User: My target is an archaeal DUF835 domain-containing protein, and my binder is a nanobody. Where do they meet?

Target: MSSLLIITPVEKLQKKINKIVSSMQNCTGIYVSLNKTQKSIEETLKKNKIKTEKIFFIDCVTSEKQKEEVLHISPRDLEKLSYAISSFIKEIKGEKFLIIDALSTLLIYNDENKVAAFVKEIADYASENNARVIAFSPSTKGEELLNKIFNFFDKVEKEEDEIKTRKKQDLIY

Starting nanobody: QLQLVESGGGLVQAGGSMRLSCAASRNTDFNSGGWHRQAPGKQRELVAKIFIGITDYADSVKGRFTISRDNTKNTVYLQMNSLKVEDTAVYYCAAGRLSRGFGYWGQGTQVTVSS

Co-folded model of the target and the binder:
């Protein structure tokens, strides 16, 4: 089991997500969509020849319910979000992956300590239940959160076009 | 082929209770389910849905209806309490896997609530 935090410029985020998801199409996935609606993500993945049949979506974009068949959870409701993620991990048999796209969006709606606690809870539960966690964060905003949560992940990867994660480089050493 | 079969419908007096069942014809890995209903002259409407353990309900049935799953029987249930005449409709179960929504539908079961 491994957990991975990927810090990358906003413009490269979707390309990185596509690569990760494409490499795991034989596994069942849970996709927490904080930046784009489920419809938008599915369209993007399909355009890149990535099948979504094995992905459970949790749509956290702040809007009214768009479709009755979509599971929508407010990004303000970290308790319900944590419960839904844990329920999916518990119910899905075998190896599974969890995508969080993206952590910085939670800071718009929640204080930093609540988001850090949420990330720790999810990472710990996933580690205990055969789930790989890949969390994405744009390299802008959220540096204080990233400092609190990087220890919850087995690996931290950084892309440096705009902001190098200077504190993360210190840890890698 | 996979079929969904509803059961449990029929006639009930207002204030009464009824439990609808929806069973898949073979073992499946269903992870979402729902109940819709269609009253005479009206469009089909979602009544309840369940994604694994996460439930949601139409406002008109909140507190009276409960959706649940039994994974060991590949069955989705709708417990209907405090039934009203306006709950009279054909009830359809729906089910699906993953993010595709409800790809499978039953033939429907009539529920009639008499005053």
């Amino acid at each position: 089991m491994s957990s991975l935090l990927i810090i990358t410029p906003v413009e490269k985020l979707q390309k990185k997500i596509n690569k990760i998801v494409s490499s795991m199409q034989n596994c069942t996935g849970i996709y927490v969509s904080l930046n784009k609606t489920q419809k938008s993500i599915e369209e993007t993945l399909k355009k890149n020849k990535i099948k979504t049949e094995k992905i459970f979506f949790i749509d956290c974009v702040t809007s009214e319910k768009q479709k009755e068949e979509v599971l929508h959870i407010s990004p303000r409701d970290l308790e319900k979000l944590s419960y839904a993620i844990s329920s999916f991990i518990k119910e899905i048999k075998g190896e599974k992956f969890l995508i969080i796209d993206a952590l910085s969006t939670l800071l718009i709606y929640n204080d930093e300590n609540k988001v850090a606690a949420f990330v720790k809870e999810i990472a710990d539960y996933a580690s205990e239940n055969n789930a790989r966690v890949i969390a994405f964060s744009p390299s802008t905003k959220g540096e204080e959160l990233l400092n609190k949560i990087f220890n919850f992940f087995d690996k931290v990867e950084k892309e440096e076009d705009e902001i190098k994660t200077r504190k993360k480089q210190d840890l890698i050493y | 082929q996979l079929q969904l079969v509803e059961s449990g419908g029929g006639l009930v007096q207002a204030g009464g209770s009824m439990r609808l069942s929806c069973a898949a014809s073979r073992n499946t890995d269903f992870n979402s389910g729902g109940w819709h209903r269609q009253a005479p002259g009206k469009q089909r409407e979602l009544v309840a849905k369940i994604f694994i353990g996460i439930t949601d309900y139409a406002d008109s049935v909140k507190g009276r209806f409960t959706i649940s799953r039994d994974n060991t029987k590949n069955t989705v249930y709708l417990q209907m309490n405090s039934l009203k005449v306006e709950d009279t409709a054909v009830y359809y179960c729906a089910a699906g896997r993953l993010s595709r929504g409800f790809g499978y539908w039953g033939q429907g079961t009539q529920v009639t609530v008499s005053s």

Advisor: The site spans the target's strand around Phe56, its loop around Leu71 and a helical stretch from Tyr83 to Glu91. All structures and outcomes here are computed predictions, not laboratory measurements. Numbering is sequential along each chain rather than by an antibody scheme.

User: The nanobody's Ile54, in CDR2, rests against target Leu71, Tyr83 and Ala84. Does I54M raise, lower or preserve binding?

Advisor: It lowers predicted binding. No reliable pose emerges, but a longer, more flexible side chain may fit this hydrophobic patch less well.

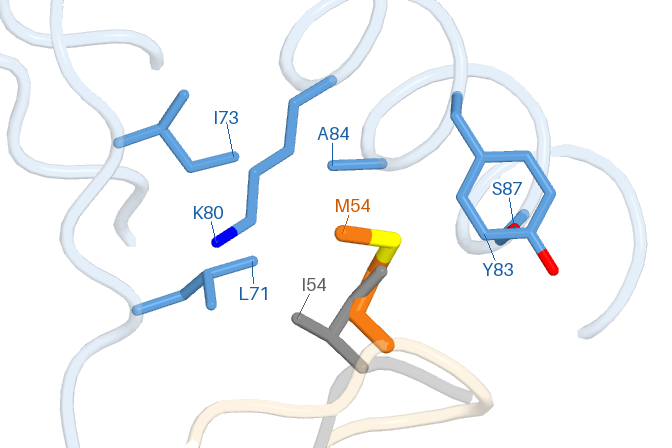
I54M near target Leu71, Tyr83 and Ala84, with the old side chain gray, the new one orange and target residues blue. The close-ups each come from a single predicted structure, whose polar contacts are dashed; the discussion ignores those that don't recur across predictions.

User: Ser99 in CDR3 hydrogen-bonds to the backbone of target Thr52. How does S99L compare with the starting design?

Advisor: It probably underperforms it. Its placement is uncertain, though losing serine's small, polar side chain could cost that bond.

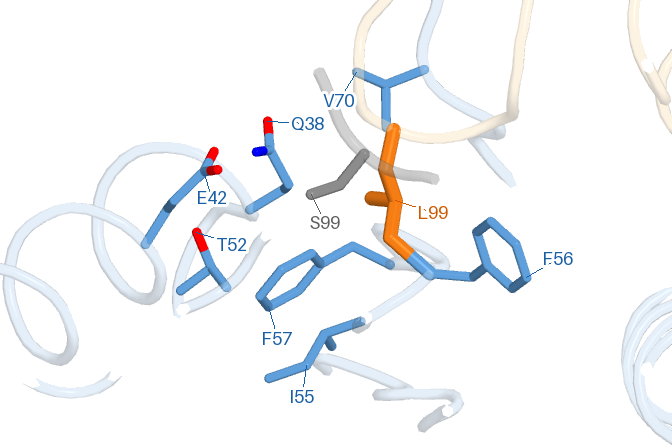
S99L with target Thr52, Phe56 and Phe57.

User: In CDR2, Lys49 hydrogen-bonds to the backbone of target Val70, and Ile54 meets the hydrophobic patch. Does K49M/I54L hurt or help?

Advisor: It is predicted to hurt, leaving no dependable pose. Methionine cannot replace lysine's hydrogen bond and leucine branches differently from isoleucine, so either could be responsible.

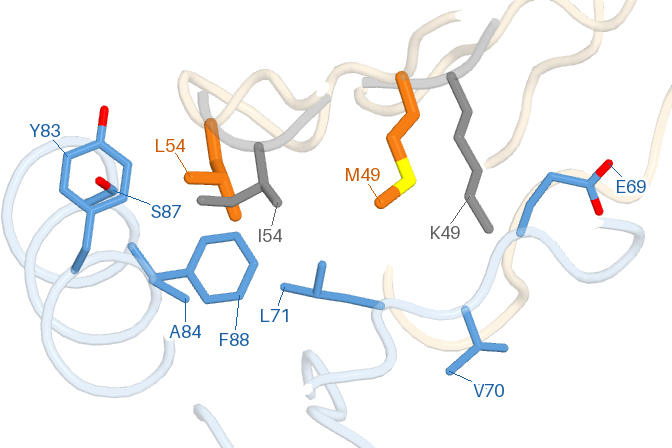
K49M/I54L with target Val70, Leu71 and Tyr83.

User: What does I54R, at that same patch, do to binding?

Advisor: It sharply lowers predicted binding. The complex is unresolved, plausibly because a long, charged side chain is costly to bury among hydrophobic groups.

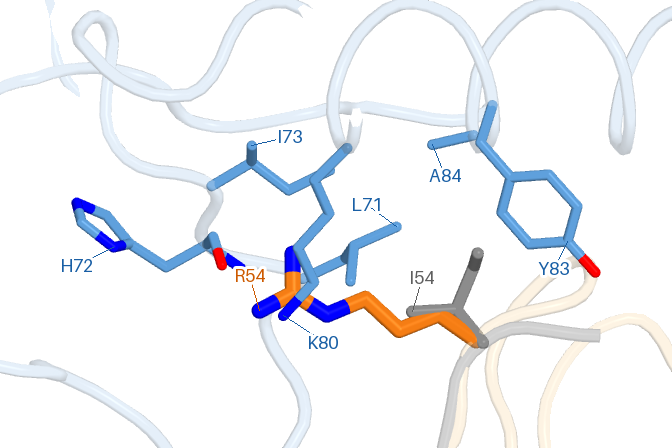
I54R laid onto the earlier design's pose, near target Leu71, Lys80 and Tyr83.

User: I54G/D56Y changes that patch contact along with CDR2's Asp56, which grazes target Lys65. How does it compare?

Advisor: It probably falls far below the starting design, and no clear arrangement emerges. Glycine removes the side chain that covered the patch, a likely cost, although the bulky tyrosine may also interfere.

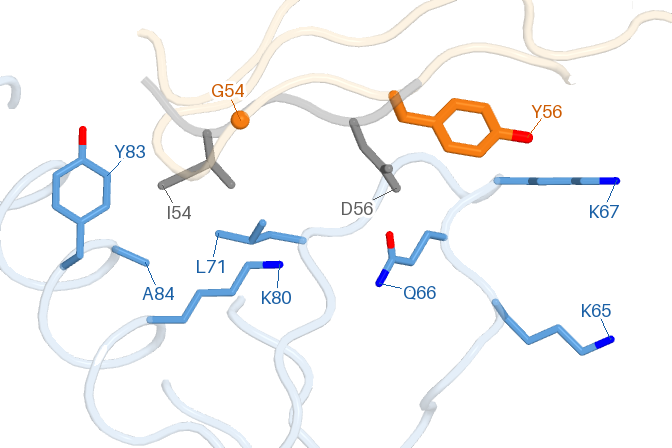
I54G/D56Y with target Lys65, Leu71 and Tyr83.

User: I54A/S99D/G101D alters the patch contact, the serine bonded to target Thr52, and CDR3's Gly101, which brushes target Glu69. Does it hurt or help?

Advisor: It hurts badly in the prediction, with no trustworthy pose. Alanine may underfill the patch, and the aspartates may repel nearby target glutamates, but these effects cannot be separated.

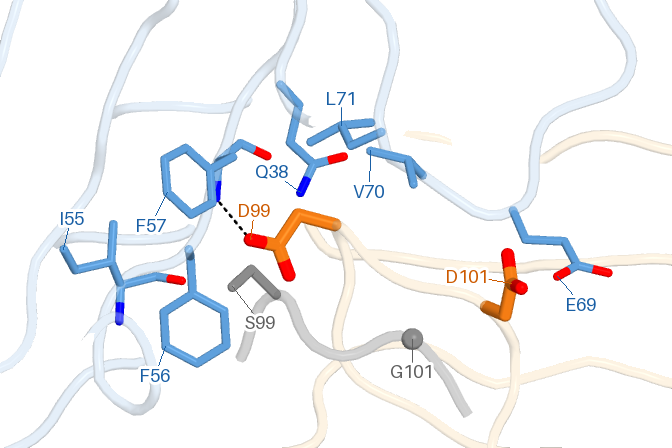
S99D/G101D with target Phe56, Phe57 and Glu69.

User: Arg100 in CDR3 sits near another positive charge, target Lys46. Does R100Y raise, lower or preserve binding?

Advisor: It lowers modelled binding. Removing a repulsion might seem helpful, and without a settled pose the contacts cannot explain the loss.

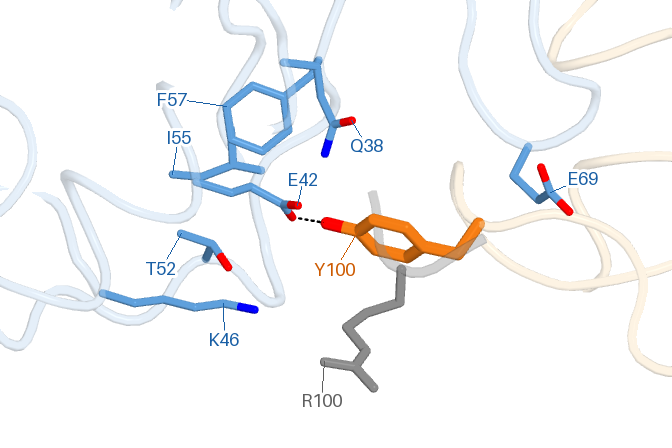
R100Y with target Glu42, Lys46 and Thr52.

User: In CDR1, Thr28 has no consistent contact and Asn31 touches target Phe56. CDR2's Ile52 nestles among target Phe56, Ser87, Phe88 and Glu91. How does T28V/N31Y/I52L compare?

Advisor: It probably underperforms, so the starting design remains the current lead. Its docking is uncertain. Leucine might fit isoleucine's niche poorly, but no mutation is isolated here.

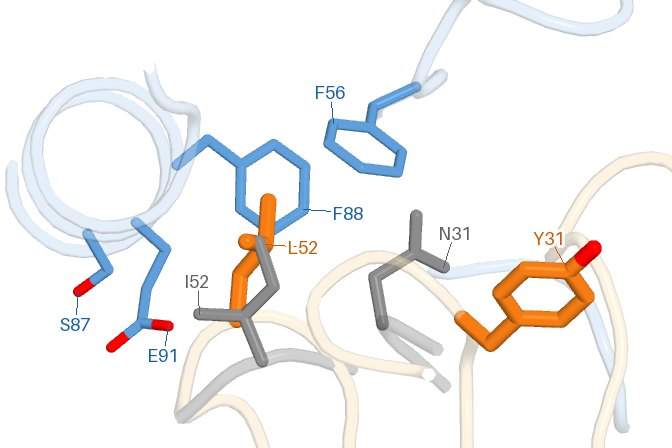
N31Y/I52L laid onto the earlier design's pose, with target Phe56, Phe88 and Glu91.

User: Gly53 in CDR2 just reaches target Tyr83. Does G53A hurt or help?

Advisor: It is predicted to help, and this variant becomes the current lead. Ala53 lightly touches target Tyr83 and Ser87, while the nanobody's Arg100 gains contact with target Glu53. The added methyl may steady the loop beside the helix.

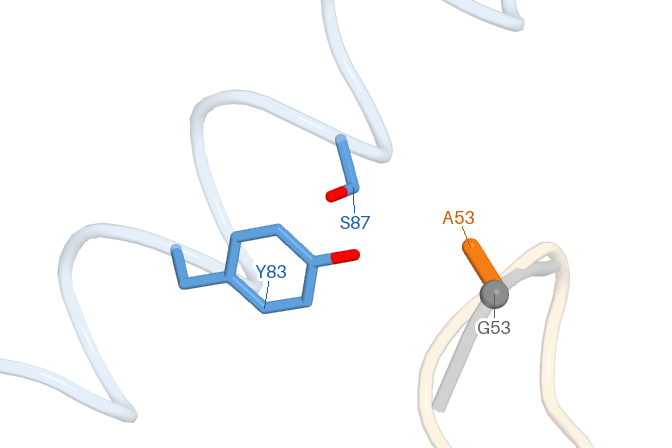
G53A with target Tyr83 and Ser87.

User: Asp29 in CDR1 has no persistent partner. What does adding D29R to the current lead do to binding?

Advisor: It roughly preserves predicted binding and is not kept. Arginine finds no partner either, which may explain the tolerance. In CDR3, Ser99 gains a hydrogen bond to the backbone of target Phe57, and Phe102 shifts from target Glu69 to Glu68.

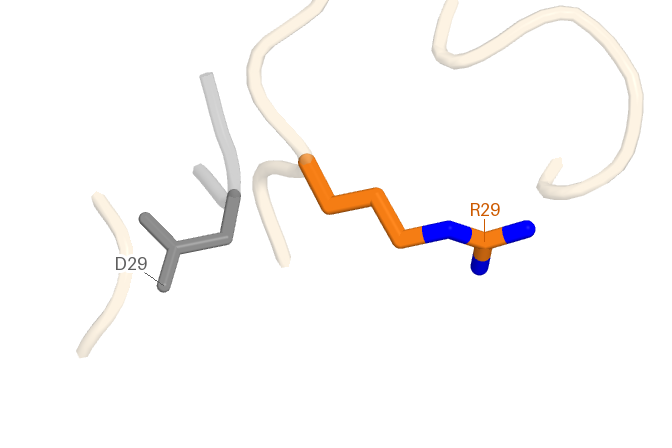
D29R, with no target residue close enough to draw.

User: The nanobody's Asn31 touches target Phe56. In CDR3, Arg97 has no stable contact and Leu98 lies against target Lys54 and Phe56. How does N31Y/R97E/L98F compare with the current lead?

Advisor: It probably outperforms it, and all three mutations carry forward. Tyr31 stays on target Phe56, Glu97 remains unengaged, and Phe98 spreads across target Thr28, Glu53, Lys54 and Phe56. Broader aromatic packing is a plausible reason, though no single mutation can be credited, and N31Y also appears in an earlier, poorer variant.

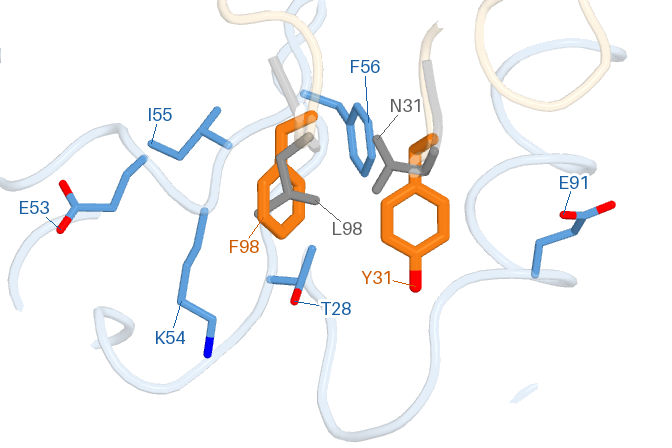
N31Y/L98F with target Thr28, Glu53, Lys54 and Phe56.

User: Thr55 in CDR2 makes no lasting target contact. Does T55P hurt or help?

Advisor: It is expected to hurt. Proline makes no lasting contact either, and the nanobody's Ser99 loses its packing against target Phe56. Proline may constrain the backbone beside the nanobody's Ile54, affecting the interface indirectly.

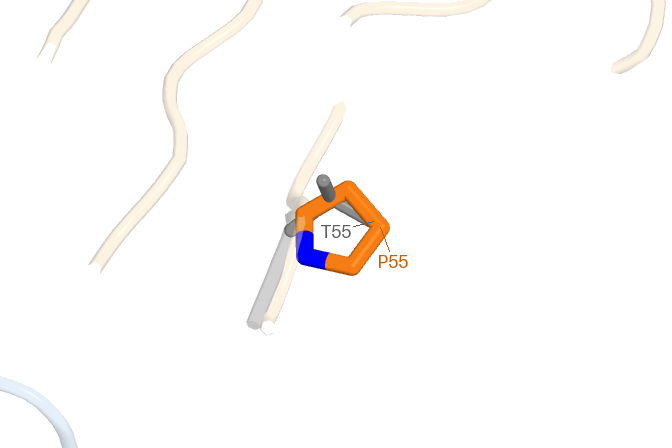
T55P, with no target residue near enough to show.

User: The nanobody's Tyr31 meets target Phe56, Ile54 covers the hydrophobic patch, and Phe102 leans on target Glu69. Does Y31W/I54R/F102Y raise, lower or preserve binding?

Advisor: It greatly lowers predicted binding, leaving no credible pose. I54R is very damaging alone and may suffice to explain this, so the aromatic swaps cannot be judged.

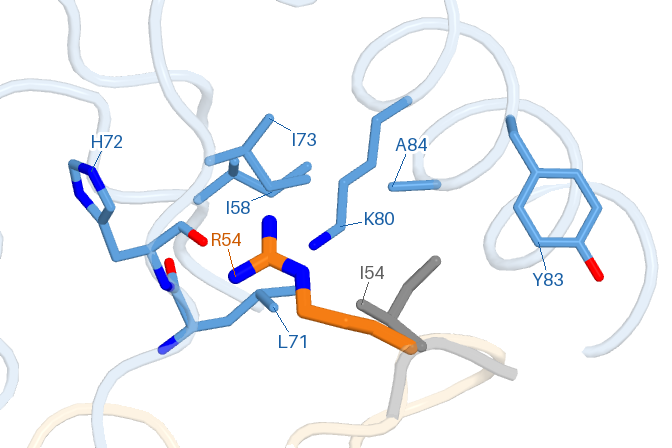
I54R laid onto the earlier design's pose, beside target Leu71, Tyr83 and Ala84.

User: Phe51 in CDR2 contacts target Val70 and Leu71, while CDR3's Phe98 covers the area around target Lys54 and Phe56. How does F51Q/F98L compare?

Advisor: It probably matches the current lead, which stays. Gln51 still touches target Leu71 and hydrogen-bonds to the backbone of target Glu69, while Leu98 reaches only target Lys54 and Phe56. In CDR2, Ile54 gains target Lys80 and Ile52 loses target Glu91. The new bond may offset lost packing.

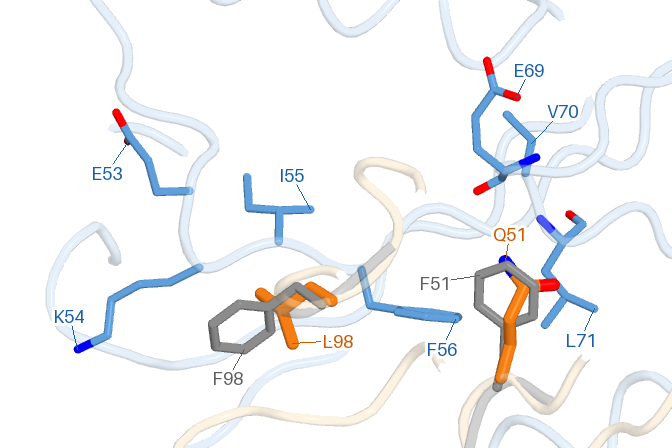
F51Q/F98L with target Lys54, Phe56, Glu69 and Leu71.

User: Ser32 in CDR1 lacks a regular contact, and CDR2's Ile54 still sits on target Leu71, Tyr83 and Ala84. Does S32I/I54V hurt or help?

Advisor: It helps in the prediction and becomes the current lead. Ile32 reaches target Phe56, Val54 retains the patch contacts, and the nanobody's Ser99 now rests against target Phe57. Extra hydrophobic cover on the strand may contribute, while valine keeps isoleucine's branching at the beta carbon. Neither mutation is tested alone.

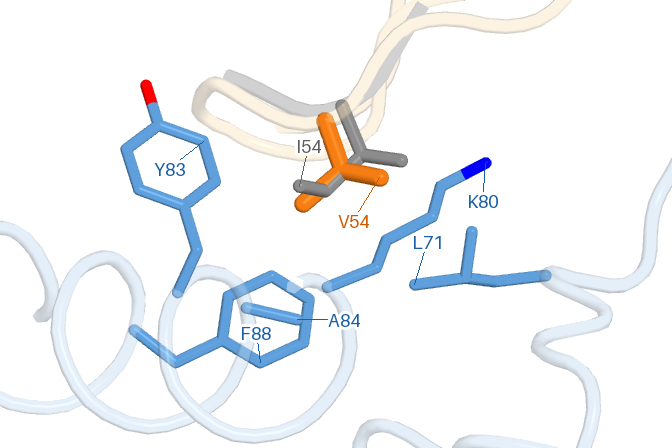
I54V with target Leu71, Tyr83 and Ala84.

User: Phe102 in CDR3 now lies along target Glu68 and Glu69. What does F102L do to binding?

Advisor: It lowers predicted binding substantially. Leucine touches the same glutamates, so the contacts do not explain the drop. Perhaps a flat ring covers their aliphatic portions better or supports the shape of CDR3.

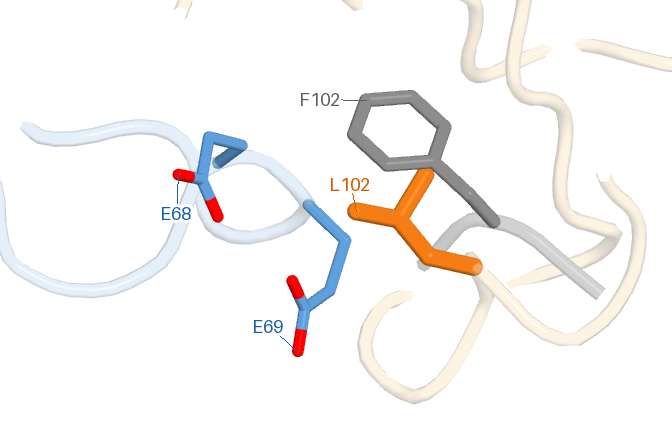
F102L with target Glu68 and Glu69.

User: Which design is best overall?

Advisor: The one carrying N31Y/S32I/G53A/I54V/R97E/L98F. It is predicted to be far better than the start, with moderate confidence in its interface.

Final nanobody: QLQLVESGGGLVQAGGSMRLSCAASRNTDFYIGGWHRQAPGKQRELVAKIFIAVTDYADSVKGRFTISRDNTKNTVYLQMNSLKVEDTAVYYCAAGEFSRGFGYWGQGTQVTVSS

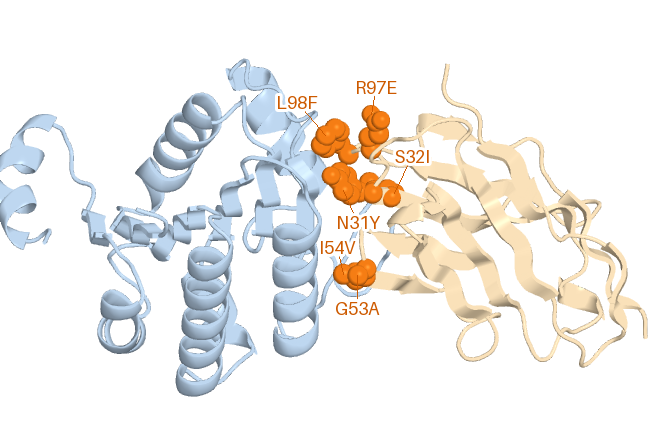
The whole final complex, with the target pale blue, the nanobody pale orange and side chains that differ from the start as orange spheres.

User: What does this target want from a binder?

Advisor: The predictions favor hydrophobic cover around target Phe56, supplied by the nanobody's Tyr31, Ile32 and Phe98. Along the target helix, they favor CDR2's Ile52, alanine over glycine at 53, and a beta-branched valine or isoleucine at 54. The target's acidic loop suits phenylalanine at nanobody position 102, while position 51 accepts phenylalanine or, at least alongside F98L, glutamine.

Polar contacts surround this packing in the final model. The nanobody's Lys49 hydrogen-bonds to the target loop's backbone, and its Asp29 forms a salt bridge with target Lys93. From the framework, His36 bonds to target Glu68, and Arg69 and Asn71 engage target Glu91.

In the nanobody, the predictions most clearly disfavor arginine at 54 and leucine at 102, followed by methionine at 54, proline at 55, leucine at 99 and tyrosine at 100. Glycine or alanine at 54 and aspartates at 99 and 101 also look risky, though that evidence comes only from combined mutations.